The binder covers a patch of bacterial hemolysin made of strands, the loops around them and a short stretch of helix. The surface is largely polar and rich in arginine and lysine.

Target sequence: MQYSSQWENASLTEAINRFAPNAKPVETSKGKVIYSNNKTGVSVVYDKNGNYFRIEDTTRPRGRNYLDINGNDMNNEIVNGKQRGRNRADYQKITHFNNTD

Starting minibinder, 94 residues: NEQIKRDIAFFDAMLEEVKKGNLEKVRALIQKMDDDQLERVAWRVTDYLGDQAKEFLLRMLEDDSISKSKKQRIVDVLKEYYEENGMPPFKYNV

This is the structural model for those sequences.
């Protein structure tokens, strides 16, 4: 179980209500359930098998724009007052949410 | 707002044609999108169709009619897909 114990914890229901209110769930062949907000382009992507989710901003050029629980872009960080690309392992830890529901 | 609407239109079309297995129409859709749009739309299609979408993207990498810059975006999508699915790291030189 790679790094799941180091991921953030958050409520799936609260994330859906905040980012994709009233979304109709769409199940995928890979065991994910997608809740999309077509007004904002934000999706909550729930993995049933792992009982975790991510929050994705699909309006970004790179489709890998996962957000923190507050909706912030986590691809970059501030180090000594300067912006730089975030380490990928750190990015993974802060953009996956173990479901607490 | 207008970007979201255009992305959804391409996403719906690409999703449908990947489901049908229509390689020619998927290629045409890829050629119509700009590079940033392709990366956004293709990633979303992999979210919905998994391995079916992966197989089409792999075929597009070998398609001489797809530009090098678009192939690089497809490689970026495939790298993330492989990682999220616990597959060996995807490696491809465009």
């Amino acid at each position: 179980m790679q790094y799941s114990s180091q991921w953030e914890n958050a409520s799936l229901t609260e994330a859906i209500n905040r980012f994709a209110p009233n979304a109709k769930p769409v199940e995928t062949s890979k065991g994910k359930v997608i809740y999309s907000n077509n007004k904002t382009g934000v999706s909550v992507v729930y993995d049933k098998n792992g009982n975790y989710f991510r929050i994705e901003d699909t309006t970004r050029p790179r489709g890998r724009n996962y957000l923190d629980i507050n909706g912030n872009d986590m691809n970059n960080e501030i180090v000594n007052g300067k912006q730089r690309g975030r380490n990928r392992a750190d990015y993974q830890k802060i953009t996956h949410f173990n479901n607490t529901d | 707002n207008e970007q979201i609407k255009r992305d959804i239109a391409f996403f719906d079309a690409m999703l449908e044609e990947v489901k049908k297995g229509n390689l020619e129409k998927v290629r045409a859709l890829i050629q119509k999108m700009d590079d940033d749009q392709l990366e956004r739309v293709a990633w979303r299609v992999t979210d919905y169709l998994g391995d079916q979408a992966k197989e089409f993207l792999l075929r597009m990498l070998e398609d001489d009619s797809i530009s090098k810059s678009k192939k690089q975006r497809i490689v970026d999508v495939l790298k993330e897909y492989y990682e999220e699915n616990g597959m060996p790291p995807f490696k491809y030189n465009v």

All structures and binding effects described here are computed predictions, not measurements. Substitutions are always in the binder, and each variant is built on and compared with the best design so far.

## Variant 1

Q: Glu39 rests against target Pro61 and Arg62, while Glu84 forms a salt bridge with target Arg54 and a hydrogen bond with Tyr66. What does Glu39Ile + Glu84Asp do?

A: Predicted affinity falls sharply, and no reliable binding pose emerges. The shorter aspartate may miss its partners, but either substitution could be responsible.

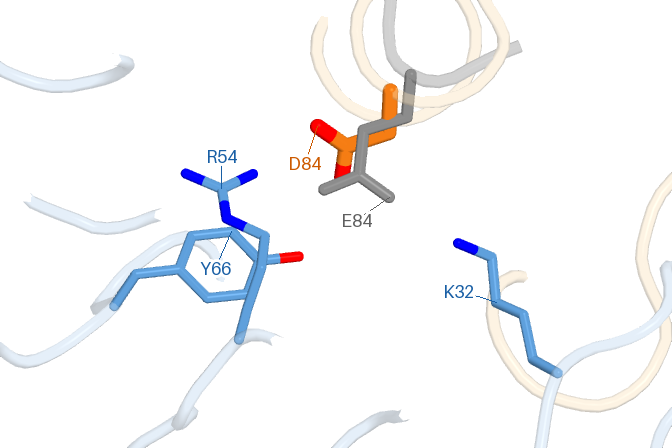
Glu84Asp, overlaid on the earlier pose near target Lys32, Arg54 and Tyr66, with the old side chain gray, the new orange and target residues blue. These views use one predicted model apiece and draw its polar contacts as dashes; a bond that most other predictions lack is treated as absent in the text.

## Variant 2

Q: Asp76 makes a salt bridge with target Arg62. How does Asp76Phe fare?

A: It is strongly disfavored by the calculation, which cannot place the binder with confidence. Losing the charge pair may be costly in this background.

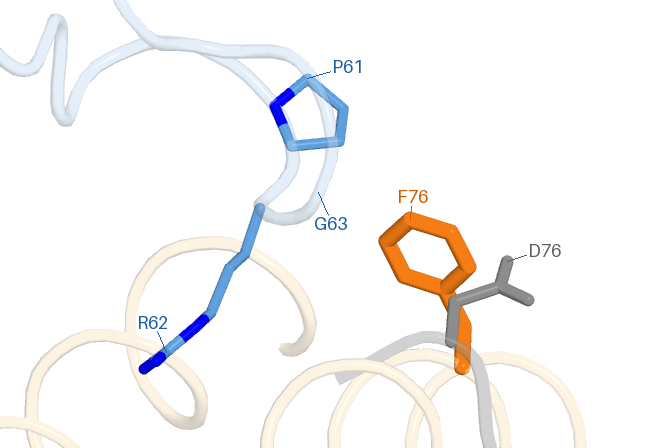
Asp76Phe beside target Pro61, Arg62 and Gly63.

## Variant 3

Q: Glu39 touches target Pro61 and Arg62, and Arg44 hydrogen-bonds to target Asn38. What follows from Glu39His + Arg44Lys?

A: This is expected to be a weaker binder. Its pose is uncertain. Lysine keeps arginine's charge but not its hydrogen-bonding geometry, which may contribute.

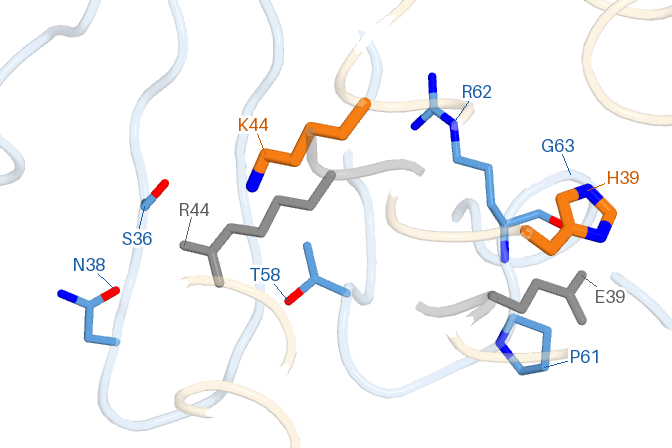
Arg44Lys and Glu39His with target Ser36, Asn38, Pro61 and Arg62.

## Variant 4

Q: Asp47, in helix 3, sits near Glu56 on a target strand. What is the effect of Asp47Gln?

A: Predicted affinity rises, and Gln47 is carried forward. It only grazes target Thr28 and Ile34, so relief of repulsion between two acids is the likely reason. The gain comes despite losing Glu39's packing on target Arg62 and Glu80's salt bridge to target Arg88.

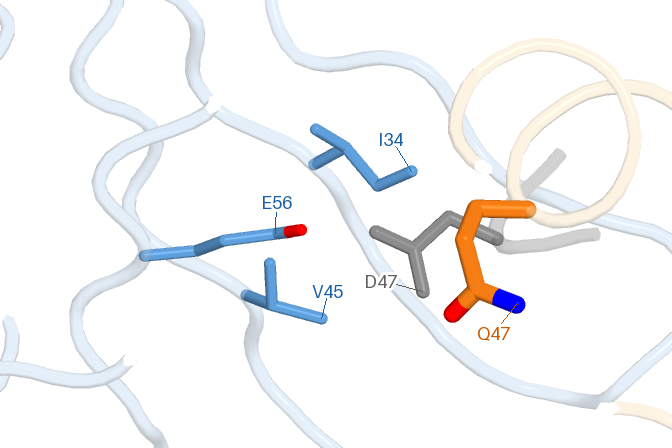
Asp47Gln among target Ile34, Val45 and Glu56.

## Variant 5

Q: Glu39 now forms a salt bridge with target Arg62, and Gln47 brushes target Thr28 and Ile34. How does Glu39Gln + Gln47Tyr compare?

A: It underperforms badly in silico, with no dependable pose. Tyrosine may crowd the strands, though its effect cannot be separated from the lost charge at 39.

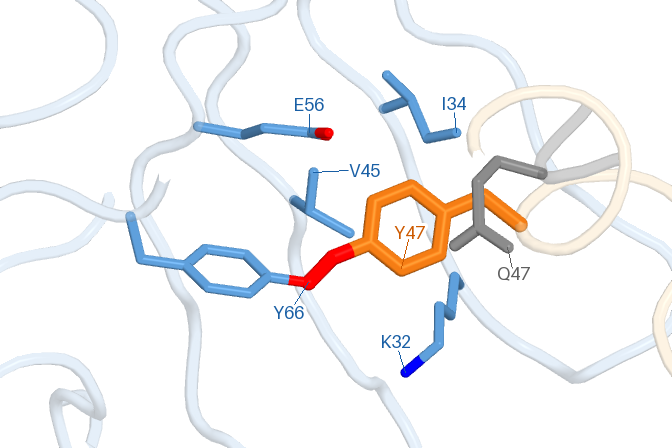
Gln47Tyr near target Lys32, Ile34, Glu56 and Tyr66.

## Variant 6

Q: What happens when Glu39Leu alone replaces the acid paired with target Arg62?

A: The modelled interaction gets weaker. Leucine lies against target Pro61 and Arg62, suggesting that nonpolar packing does not replace a polar contact with this loop.

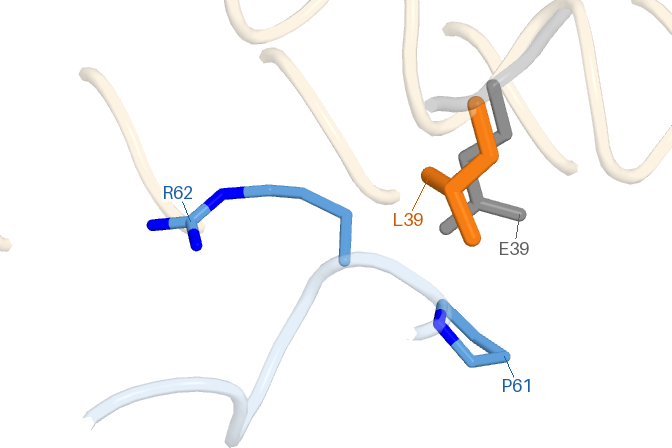
Glu39Leu beside target Pro61 and Arg62.

## Variant 7

Q: Arg40, in helix 3, leans on target loop residue Thr59. What does Arg40Val do?

A: Predicted affinity falls steeply, and the binder's placement becomes unreliable. Valine is probably too short to lie along the loop, and its branched side chain suits helices poorly.

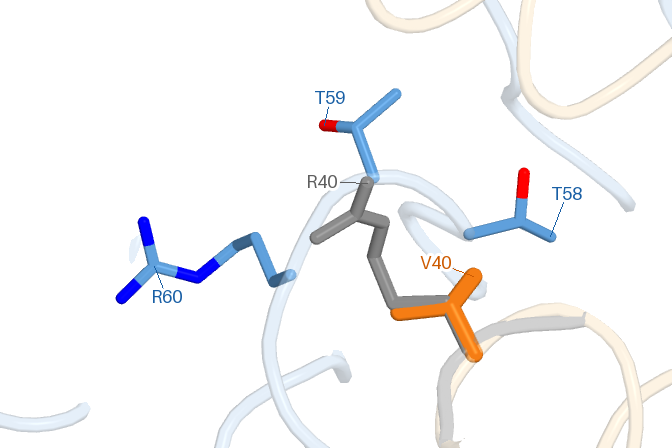
Arg40Val, overlaid on the earlier pose, with target Thr58, Thr59 and Arg60.

## Variant 8

Q: Gln47 skims target Thr28 and Ile34, while Tyr48 covers target Val26 and Ile34 and hydrogen-bonds to Ser36. How does Gln47Arg + Tyr48Met fare?

A: A much weaker binder is expected, and no convincing pose is found. Methionine lacks tyrosine's ring and hydroxyl, a plausible cost, though Arg47 may also contribute.

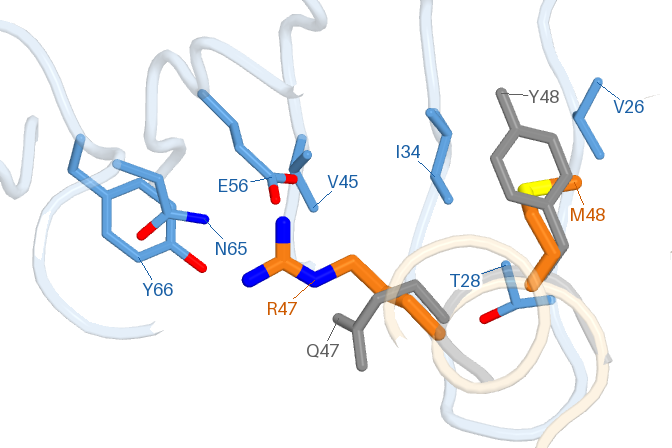
Gln47Arg + Tyr48Met, overlaid on the earlier pose, with target Val26, Thr28, Ile34 and Glu56.

## Variant 9

Q: Arg40 contacts target Thr59, and Tyr48 meets target Val26, Ile34 and Ser36. What comes of Arg40Ser + Tyr48Thr?

A: The calculation heavily disfavors the pair and leaves the pose unresolved. Both replacements are much smaller and probably fall short of the target.

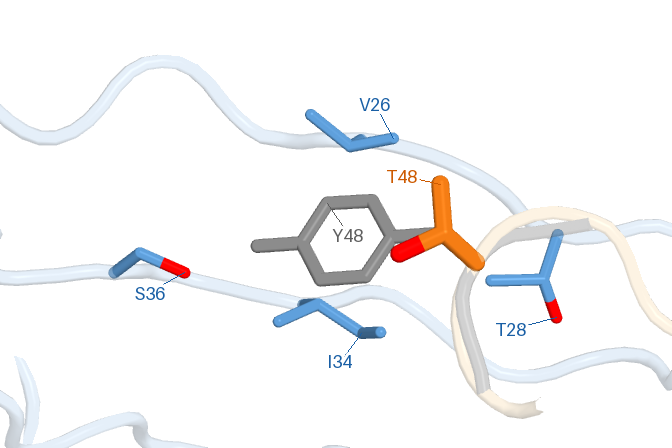
Tyr48Thr, overlaid on the earlier pose, with target Val26, Thr28, Ile34 and Ser36.

## Variant 10

Q: Asn85, in helix 5, lies against target Lys30. What is the effect of Asn85Leu?

A: The variant underperforms in silico. Leucine makes no lasting target contact, although Glu39 gains packing on target Arg62 and Gln47 a hydrogen bond to target Glu56. A polar side chain seems a better neighbor for the lysine.

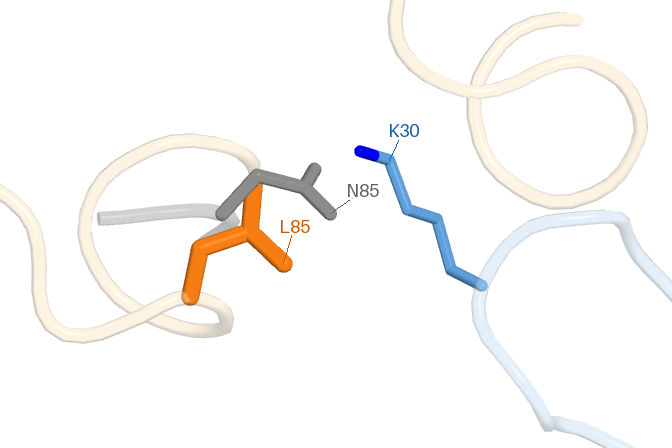
Asn85Leu with target Lys30.

## Variant 11

Q: Ile4, in helix 1, sits on target Thr40 and Thr59, and Asp76 now only brushes target Arg62. How does Ile4Leu + Asp76Phe compare?

A: The modelled interaction gets stronger, and both substitutions are kept. Leu4 nestles against target Lys39, Thr40 and Gly41, and Phe76 against target Arg62. That arginine also gains a salt bridge with Glu84 and a backbone hydrogen bond with Glu39, while Gln47 hydrogen-bonds to target Glu56.

Unlike in variant 2, Asp76 has no salt bridge to lose, which may explain the contrast. Neither substitution can be credited alone.

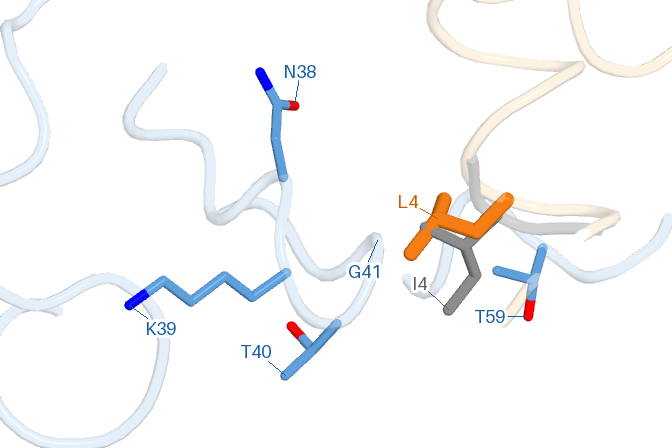
Ile4Leu near target Lys39, Thr40, Gly41 and Thr59.

## Variant 12

Q: Leu49 grazes target Ser29, and Glu83 forms a salt bridge with Arg88 on the target's helix. What does Leu49Tyr + Glu83Gln do?

A: Predicted affinity falls. Tyr49 still hardly reaches Ser29, and Gln83 holds no steady contact. Asn85 leaves target Lys30, though Arg40 gains contact with target Arg60. The missing salt bridge is the likeliest cost.

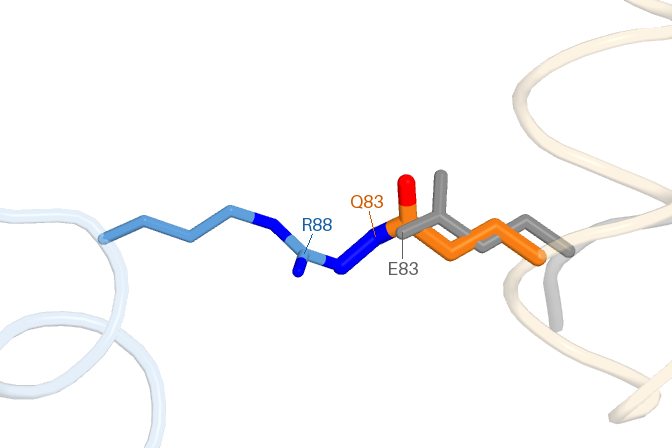
Glu83Gln with target Arg88.

## Variant 13

Q: Glu39 hydrogen-bonds to the backbone of target Arg62, and Leu49 lightly touches target Ser29. How does Glu39Gln + Leu49Ala fare?

A: It outperforms the best design so far in silico and replaces it. Gln39 packs against target Pro61 and hydrogen-bonds to its backbone, while Ala49 has no stable contact. Arg40 extends over target Arg60 and Pro61, and Gln47 loses its bond to target Glu56. An amide can donate a hydrogen bond where glutamate cannot, which may help, but Ala49 could share the credit.

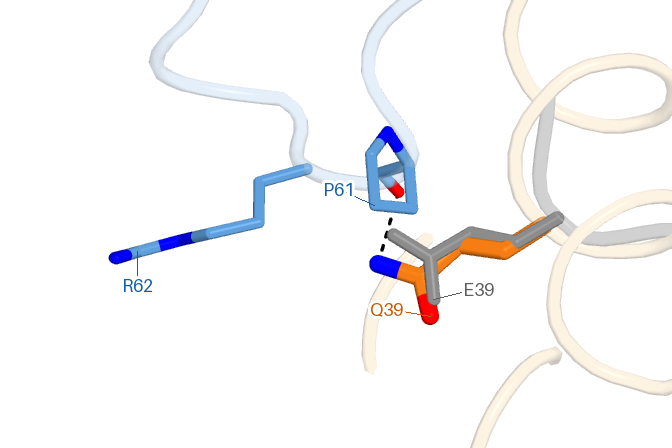
Glu39Gln beside target Pro61 and Arg62.

## Variant 14

Q: Binder Val45 has no consistent target contact, while Glu84 engages target Arg54 and Tyr66. What follows from Val45Ile + Glu84Asp?

A: The modelled interaction gets far weaker. Asp84 pairs with target Lys32 instead, and Arg44 loses contact with target Thr58. As in variant 1, glutamate's reach appears to matter, though neither variant isolates it.

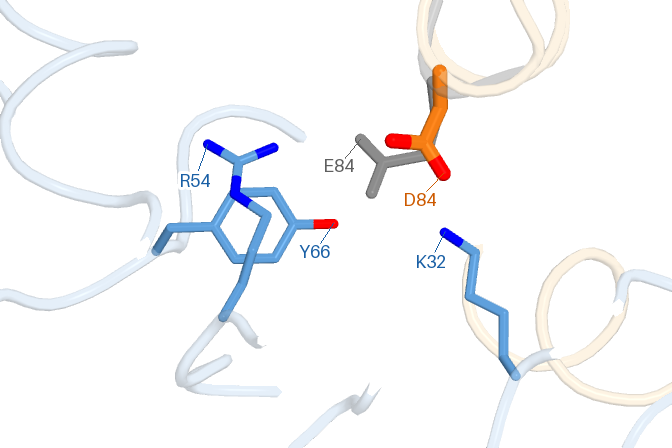
Glu84Asp with target Lys32, Arg54 and Tyr66.

## Variant 15

Q: Leu4 contacts target Lys39, Thr40 and Gly41, and Arg40 runs along target Thr59, Arg60 and Pro61. What does Leu4Tyr + Arg40Tyr do?

A: It is expected to be a far weaker binder, with no trustworthy pose. A bulky ring may fit poorly against either loop.

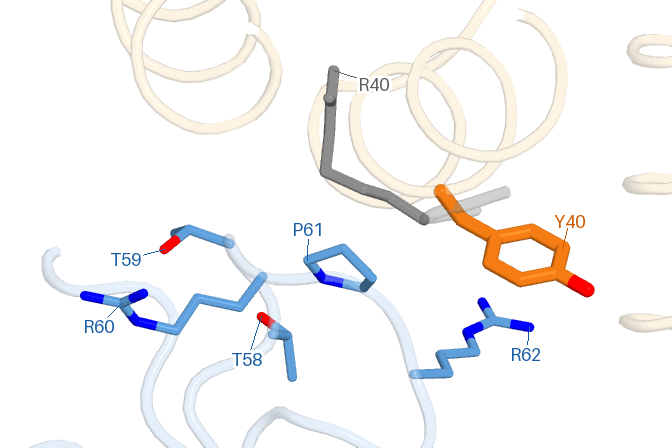
Arg40Tyr along target residues Thr58 through Arg62.

## Variant 16

Q: Asp51 forms a salt bridge with target Lys30, and Glu80 just reaches target Gly63. How does Asp51Glu + Glu80Arg compare?

A: The pair is strongly disfavored by the calculation, and its pose is uncertain. Arg80 may be repelled by nearby target arginines, or the longer Glu51 may pair less well with Lys30.

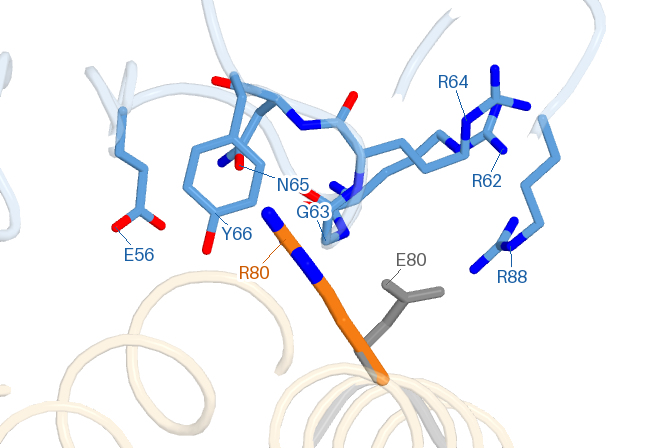
Glu80Arg, overlaid on the earlier pose, near target Arg62, Gly63, Arg64 and Arg88.

## The best design overall

Variant 13 ranks highest, with predicted affinity far above that of the start. It carries Ile4Leu + Glu39Gln + Asp47Gln + Leu49Ala + Asp76Phe.

Final sequence: NEQLKRDIAFFDAMLEEVKKGNLEKVRALIQKMDDDQLQRVAWRVTQYAGDQAKEFLLRMLEDDSISKSKKQRIVFVLKEYYEENGMPPFKYNV

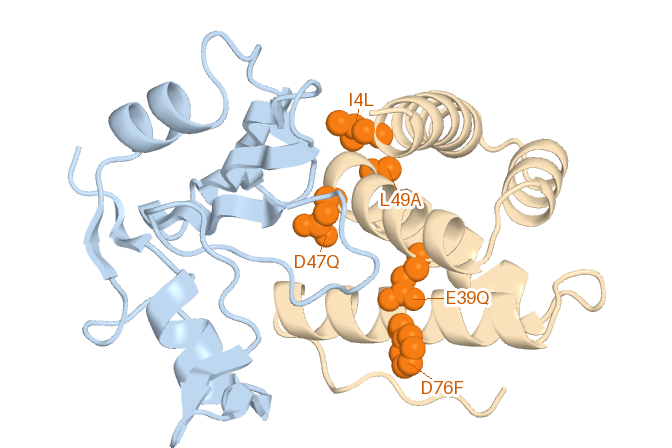
The final complex, with the target pale blue, the binder pale orange and side chains that differ from the start as orange spheres.

## What this target wants

The predictions favor an interface carried by binder helices 3 and 5. Helix 3 sets Tyr48 on target Val26, Ile34 and Ser36, and supplies hydrogen bonds from Trp43 to target Glu56 and from Arg44 to target Ser36 and Asn38. A long Arg40 and polar Gln39 suit the loop around target Pro61, and neutral glutamine is preferred to aspartate at 47.

Binder acids meet target bases: Asp51 with Lys30, Glu83 with Arg88 and Glu84 with Arg54. Asn85 also rests on target Lys30, while nonpolar Leu4 and Ile8 cover the target loop from Asn38 to Gly41.

The calculations disfavor leucine at 39 or 85 and valine at 40, and their verdict on Phe76 depends on the background. With less certainty, because the evidence comes from paired substitutions, they also argue against replacing Tyr48, shortening Glu84, neutralizing Glu83, or placing bulky residues at 47 or a positive charge at 80.